# Minibinder substitutions against NADH-quinone oxidoreductase subunit C 2

The target is NADH-quinone oxidoreductase subunit C 2 from Pseudomonadota.

Target sequence: MTGERPVHLTAIIGSFGGAVENLGAAHGIYAFAVPPEQIVEFCRFLKEHPALEFDFLSDICGVDHYPETPRFETVYHLYSLKNKWRVRIKCRLGEPPHVPTVTGVWRTANWHEREAWDMYGIRFEGHPDLRRIYMWEGFEGFPQRKDFPLRGYKDKLNPFGAEGPPPTQPDLATNDIPQGGR

Starting binder: GSSKEYAQLVLETLERLRRGYMVDSEAIDNEIIEVFDQGDVESLKRIKRVVLRKIREVLREMKENGDKYKALYNYQLKVLDTVLALLEVVERHQ

The two are predicted to dock like this:
């Protein structure tokens, strides 16, 4: 019997098809990339497939890859208790960053998505109550973005400021994404 | 305080909370998976008790000091929600 556990997991996940990319493993944890339009279907497959049963979502992390494009990323941390498998699902997002909600798959997605929204401004389409969780209402900006200014830009009067022009701000006024829930 | 100073305080507070859960030997962090790898339901129940204790402490502070503890409270509710979801999954497999 050759390396059944790693091969078995990747072979089963590969049967989903679509645009899923195997990113390999680090420290025994495989990662897979999927485009945003396939995230819900892929997550449901991972949860419901009888050989997988990723029935626990422990975290959703936002990532700002500035200056890379696509700039933003969501990372989903999944666990299958039956198999004792962990996987990471990664979804690269452009600007403005948006991705369908996975609150229909795991209950814990609700507050984790609100955290990614509050900190990074990643909009989760269809989320039932997408609002800030830590910052107050009316807070402007997203504090974990790399272009969130802590000290302003360097000039003659501000020698400790950042170099160069500000990064591109997200277009908060223009989006093709449906408004979230009420 | 400026809005930037408050955002920095929130981020520093979240980092300290994560470390506090780790140092508290009944640790919870955003990677509850370490408890999974040990397969120890009793550790999960201890983590739940720690989180509930911290929530009660924050509620007492909110009664006197208002909304400035809201971020801390909501963080702990998020952690509790994650722990409860995990316990539910574990109970289904027993």
């Amino acid at each position: 019997m050759t390396g059944e556990r790693p091969v078995h997991l990747t072979a089963i996940i590969g049967s989903f098809g679509g645009a899923v990319e195997n990113l390999g493993a680090a420290h025994g944890i495989y990662a897979f990339a999927v485009p945003p339009e396939q995230i819900v279907e892929f997550c449901r497959f991972l949860k419901e497939h009888p050989a997988l049963e990723f029935d626990f979502l422990s975290d959703i992390c936002g990532v700002d890859h500035y200056p890379e494009t696509p700039r933003f990323e969501t990372v989903y941390h999944l666990y299958s208790l039956k198999n004792k498998w962990r996987v990471r699902i990664k979804c690269r997002l452009g600007e403005p960053p948006h991705v369908p909600t996975v609150t229909g798959v795991w209950r814990t997605a609700n507050w984790h998505e609100r955290e990614a929204w509050d900190m990074y401004g990643i909009r989760f389409e269809g989320h039932p109550d997408l609002r800030r969780i830590y910052m107050w209402e009316g807070f402007e900006g997203f504090p974990q973005r790399k272009d969130f200014p802590l000290r302003g830009y360097k000039d003659k009067l501000n020698p400790f400021g950042a170099e160069g022009p500000p990064p591109t701000q997200p277009d908060l006024a223009t989006n093709d994404i449906p408004q979230g829930g009420r | 305080g400026s809005s930037k100073e408050y955002a920095q305080l929130v981020l520093e507070t979240l980092e300290r909370l994560r470390r506090g859960y780790m140092v508290d030997s009944e640790a919870i962090d955003n990677e509850i998976i370490e408890v999974f790898d040990q397969g120890d339901v009793e550790s999960l129940k201890r983590i739940k008790r720690v989180v509930l204790r911290k929530i009660r402490e924050v509620l007492r502070e909110m009664k006197e000091n208002g909304d400035k503890y809201k971020a801390l409270y909501n963080y702990q509710l998020k952690v509790l929600d994650t722990v409860l979801a995990l316990l539910e999954v574990v109970e289904r497999h027993q």

None of these binders has been made or assayed; all structures and binding effects are computed predictions.

## 1. Position 4

The first candidate has arginine in place of the binder's Lys4, which rests against target Leu150. Predicted affinity is essentially unchanged, so the starting binder remains the baseline. Arginine only grazes target Pro149. Elsewhere, binder Ser25 and Glu26 gain polar contacts while Val90 leaves target Leu81, with no evident net benefit.

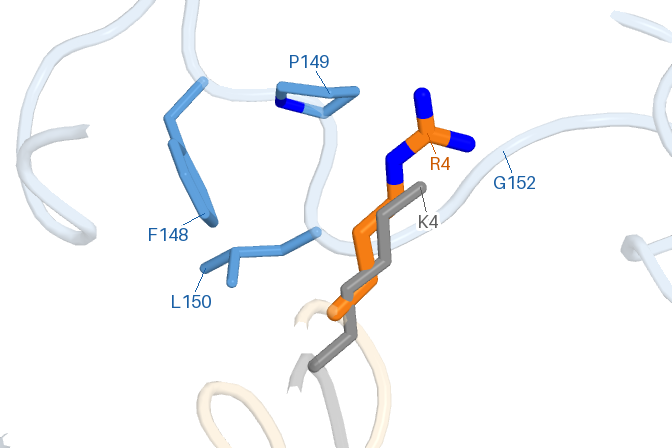
Arginine (orange) in place of binder Lys4 (gray), with target Phe148, Pro149, Leu150 and Gly152 in blue. These views use one predicted model apiece and draw its polar contacts as dashes; the description keeps to bonds found in a majority of the models.

## 2. Positions 59 and 85

Glutamate goes in place of Leu59, which has no lasting target contact, and serine in place of Ala85, which brushes target Phe56, Arg107 and Thr108. The pair is expected neither to help nor to hurt. Although the binder shifts, both positions remain marginal to the interface, which may explain the tolerance.

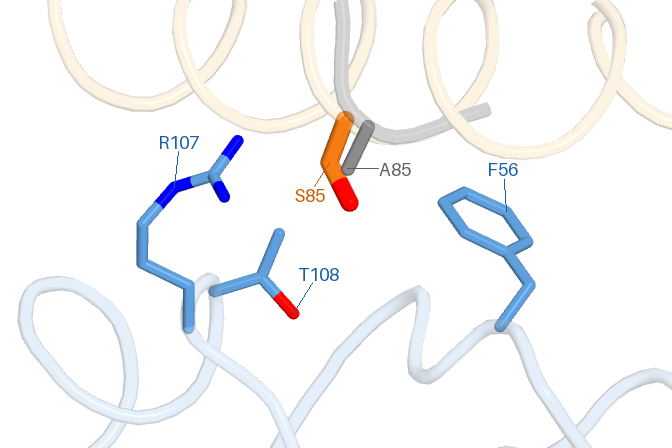
Serine in place of binder Ala85, beside target Phe56, Arg107 and Thr108.

## 3. Position 29

This candidate has phenylalanine in place of Asp29, a helix 2 residue without a stable target partner. Predicted affinity increases greatly, and the candidate becomes the baseline. The ring lies against target Phe56. The binder also repositions, bringing its Glu26 into a salt bridge with target Arg86, its Ile33 against target Lys84, and its Lys70 into a hydrogen bond with the backbone of target Met135. The likely reason for the gain is that a nonpolar side chain can cover an aromatic surface where a carboxylate would be costly to bury.

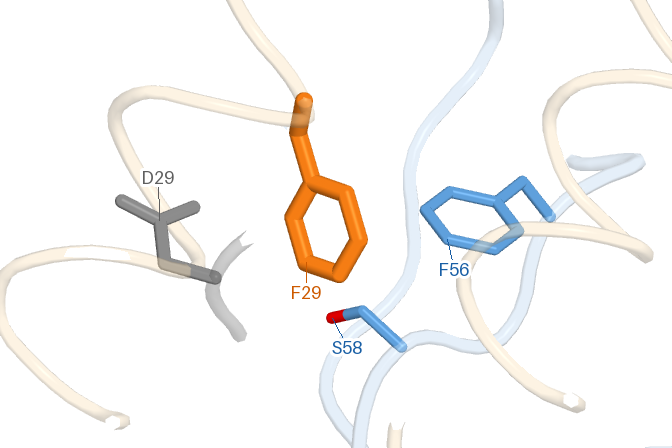
Phenylalanine in place of binder Asp29 near target Phe56 and Ser58, with the old binder overlaid on the new pose.

## 4. Positions 9 and 13

Helix 1 takes glutamine in place of Leu9, which lacks a steady partner, and phenylalanine in place of Thr13, which skims target Ile177 and Pro178. Predicted affinity holds level and the baseline stays. Neither new residue engages the target in the shifted pose, suggesting that an aromatic ring needs a matching surface to be useful.

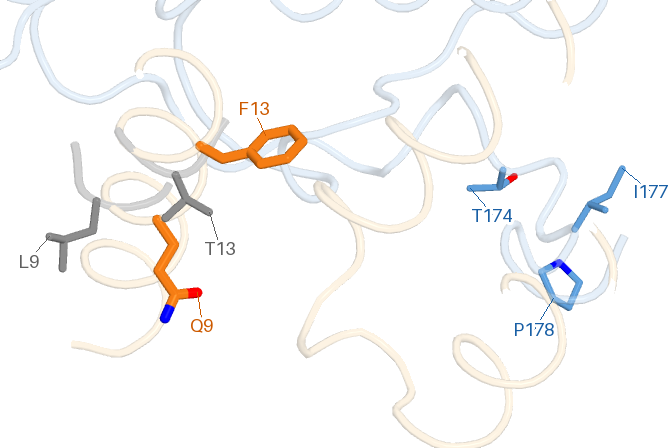
Glutamine and phenylalanine in place of binder Leu9 and Thr13, with target Thr174, Ile177 and Pro178.

## 5. Positions 31 and 62

Here tryptophan stands in place of Glu31 and arginine in place of Met62; neither original residue consistently touches the target. Together they are expected to help, and both join Phe29 in the baseline. Trp31 makes no stable contact, and Arg62 only brushes target Trp111. As the pose moves, binder Asp81 settles against that tryptophan, while Ala7, Val10 and Leu11 of helix 1 lose their contacts. These changes do not clearly explain the gain, and neither substitution can be credited alone.

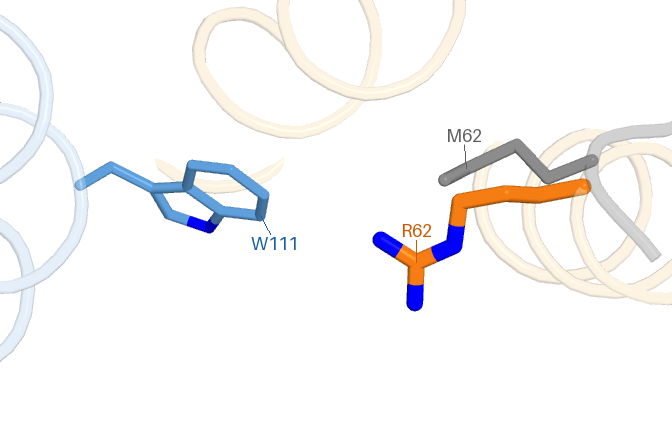
Arginine in place of binder Met62, near target Trp111.

## 6. Position 85

Glutamate is tried in place of Ala85, which now lightly touches target Arg107 and Thr108. Predicted affinity barely moves, so alanine stays. The longer side chain meets target Phe56 and Thr108 and forms a salt bridge with target Arg107. The cost of stripping water from its charge may cancel these gains.

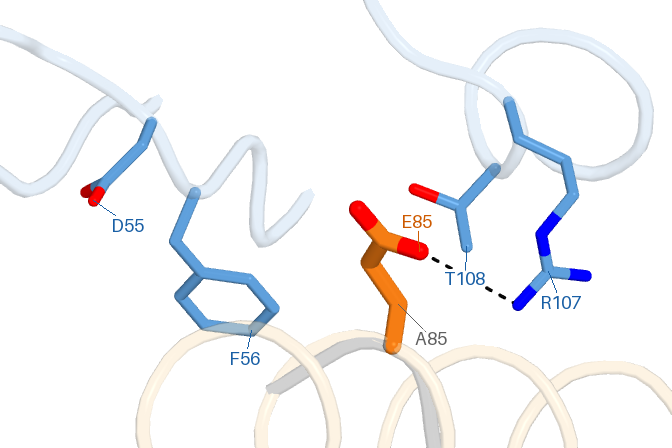
Glutamate in place of binder Ala85, among target Asp55, Phe56, Arg107 and Thr108.

## 7. Positions 70 and 93

This candidate has methionine in place of Lys70 and asparagine in place of His93. The lysine contacts target Ile133 and the Met135 backbone; the histidine hydrogen-bonds to target Asp55 and lies against target Leu81 and Lys82. No real change in affinity is predicted, and neither is kept. Both hydrogen bonds disappear, leaving Met70 with glancing contacts and Asn93 against target Leu81, so those bonds seem dispensable.

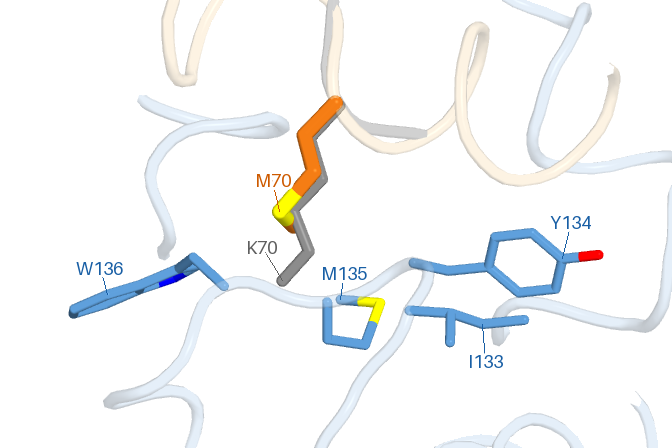
Methionine in place of binder Lys70 near target Ile133 to Trp136, with the old binder overlaid on the new pose.

## 8. Position 33

Leucine goes in place of Ile33, which sits against target Tyr79. The expected effect is neutral, and isoleucine remains. Leucine covers the same ring, probably because the two isomers offer similar nonpolar bulk.

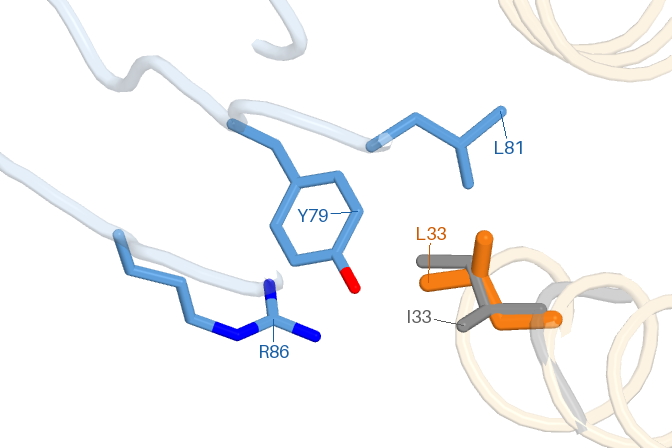
Leucine in place of binder Ile33, with target Tyr79, Leu81 and Arg86.

## 9. Positions 30 and 88

The substitutions are glutamate in place of Asn30, which hydrogen-bonds to target Arg86, and leucine in place of Glu88, which pairs with target Arg107. Predicted affinity stays about the same, and the baseline stands. Glu30 forms a salt bridge with target Arg86, while Leu88 has no lasting partner. The bridge gained may offset the one lost, or both may matter little.

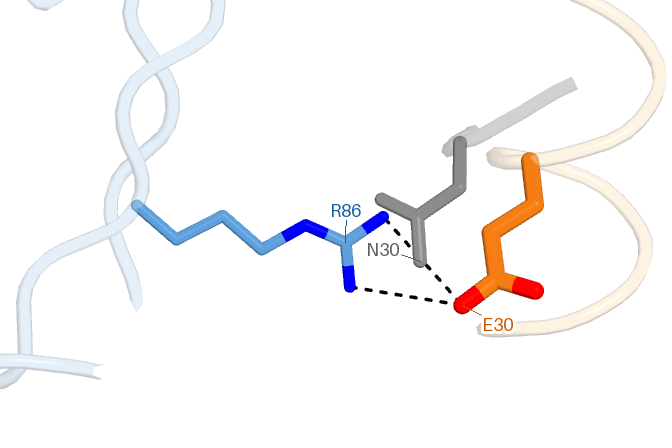
Glutamate in place of binder Asn30, beside target Arg86.

## 10. Position 36

Methionine is put in place of Phe36, which leans on target Leu81. This leaves predicted affinity much as it was, and phenylalanine is retained. Methionine reaches the same leucine despite a shift in pose, so the contact apparently does not require a ring.

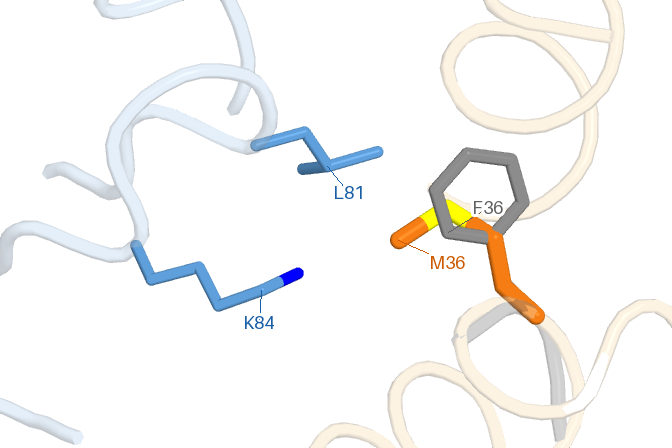
Methionine in place of binder Phe36 near target Leu81 and Lys84, with the old binder overlaid on the new pose.

## 11. Positions 29 and 90

This candidate has aspartate in place of Phe29, which covers target Phe56 and Ser58, and alanine in place of Val90, which touches target Leu81. Predicted affinity decreases sharply, and the pair is dropped. The modelled complex is too uncertain to assign contacts. Undoing candidate 3 is the likeliest cause, though the smaller side chain at position 90 may contribute.

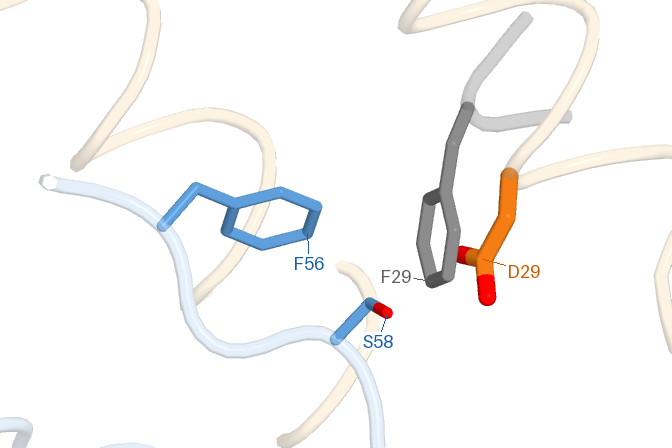
Aspartate in place of binder Phe29 near target Phe56 and Ser58, with the candidate overlaid on the baseline pose.

## 12. Positions 33 and 70

Tryptophan goes in place of Ile33, the partner of target Tyr79, and leucine in place of Lys70, which contacts target Ile133 and Met135. The combination is expected to hurt and is not kept. In a shifted pose, Trp33 spreads over target Tyr79, Leu81 and Lys84, while Leu70 only grazes target Ile133. Since candidate 7 tolerates losing Lys70, the bulk of tryptophan is a plausible cause, although its effect is not isolated.

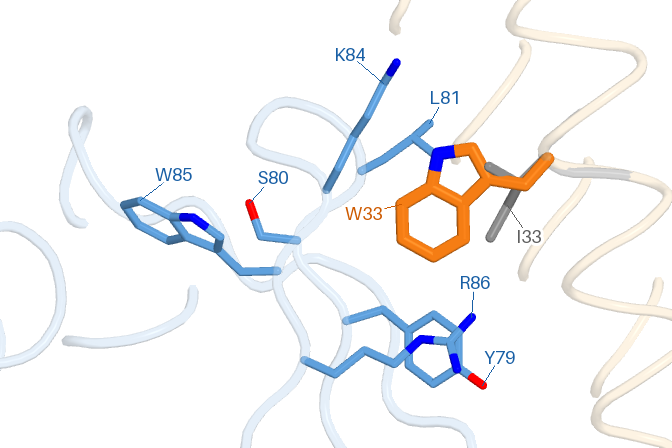
Tryptophan in place of binder Ile33 near target Tyr79, Leu81 and Lys84, with the old binder overlaid on the new pose.

## 13. Position 29

Valine is tried in place of Phe29, which lies on target Phe56 and Ser58. Predicted affinity is comparable, and the baseline keeps phenylalanine. Valine loses the serine contact but still meets target Phe56. Read alongside the aspartate results, this suggests that nonpolar character matters more here than size or aromaticity.

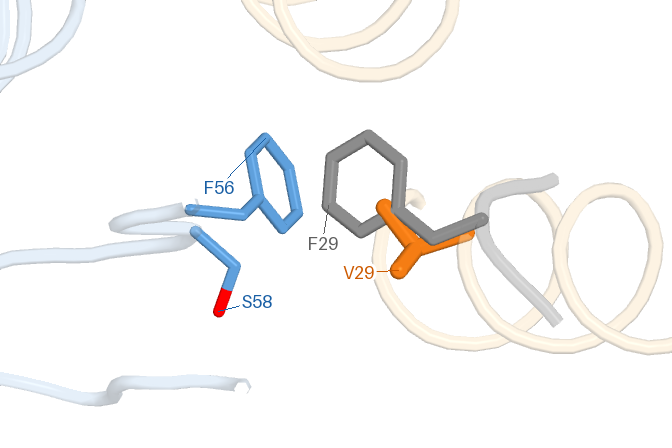
Valine in place of binder Phe29, with target Phe56 and Ser58.

## 14. Positions 36 and 89

Here proline stands in place of Phe36 and isoleucine in place of Val89. Both original residues touch target Leu81, and the valine also meets target Asp55. Predicted affinity decreases, so neither carries forward. Ile89 adds a contact with target Phe56, but Pro36 disengages, and binder Glu26 loses its salt bridge as the pose shifts. Proline lacks a backbone amide hydrogen and may distort helix 2, though crowding by isoleucine cannot be excluded.

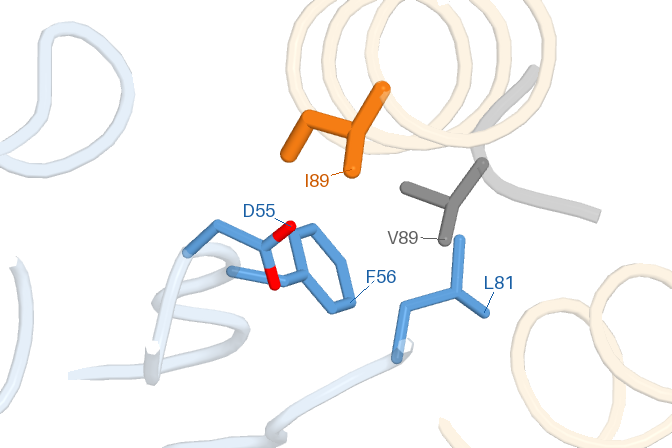
Isoleucine in place of binder Val89, with target Asp55, Phe56 and Leu81.

## 15. Positions 26 and 62

The candidate has glycine in place of Glu26, which pairs with target Arg86, and lysine in place of Arg62, which skims target Trp111. Little change in affinity is expected, and the baseline holds. Neither new residue keeps a target contact, implying that the salt bridge and the light touch on tryptophan contribute little.

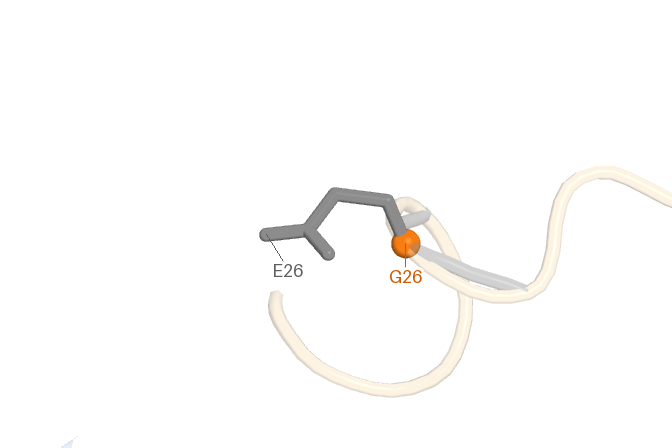
Glycine in place of binder Glu26, with the old binder overlaid on the new pose and no target residue near enough to draw.

## 16. Positions 77 and 88

Tyrosine goes in place of Leu77, which rests on target Trp111, and aspartate in place of Glu88, which pairs with target Arg107. Predicted affinity is about even, and neither is adopted. Both interactions survive, probably because the new side chains still offer a nonpolar face and a negative charge, although binder Asp81 slips off target Trp111.

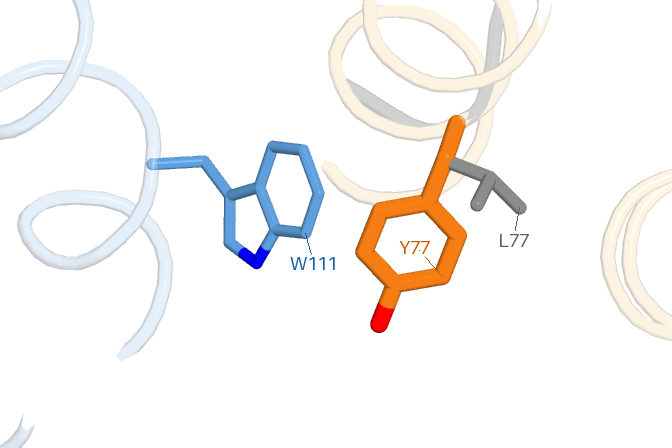
Tyrosine in place of binder Leu77 beside target Trp111, with the old binder overlaid on the new pose.

## What the predictions favor

The best design is candidate 5, with phenylalanine in place of Asp29, tryptophan in place of Glu31 and arginine in place of Met62. Its predicted affinity is far above the starting binder's, and its interface is modelled with confidence.

Final binder: GSSKEYAQLVLETLERLRRGYMVDSEAIFNWIIEVFDQGDVESLKRIKRVVLRKIREVLRERKENGDKYKALYNYQLKVLDTVLALLEVVERHQ

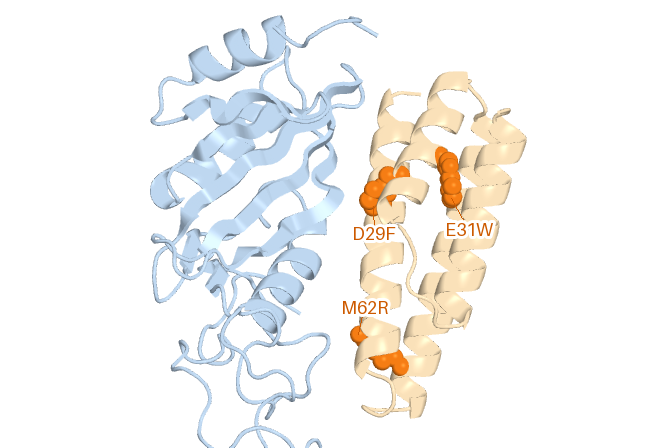
The final complex, with the target pale blue, the binder pale orange and the side chains that differ from the start as orange spheres.

Binder helices 2 and 4 carry the modelled interface. The clearest preference is for a nonpolar residue at position 29, either phenylalanine or valine, against target Phe56. Isoleucine or leucine suits position 33 against target Tyr79, and phenylalanine or methionine suits position 36 against target Leu81.

On helix 4, Leu77 covers target Trp111, while binder Leu86, Val89 and Val90 supply nonpolar surface around target Phe56 and Leu81. Binder Lys78 and Asp81 complement the charges of target Glu115 and Arg107, and binder Asn74 and Thr82 hydrogen-bond to the target's Ile133 backbone and His112. None of these is varied alone, so their importance is inferred from the structure.

The predictions favor keeping the Trp31 and Arg62 pair, though lysine appears acceptable at 62, and show little reward for extra salt bridges. They argue against aspartate at binder position 29 and, less certainly because the substitutions come in pairs, against tryptophan at 33 and proline at 36.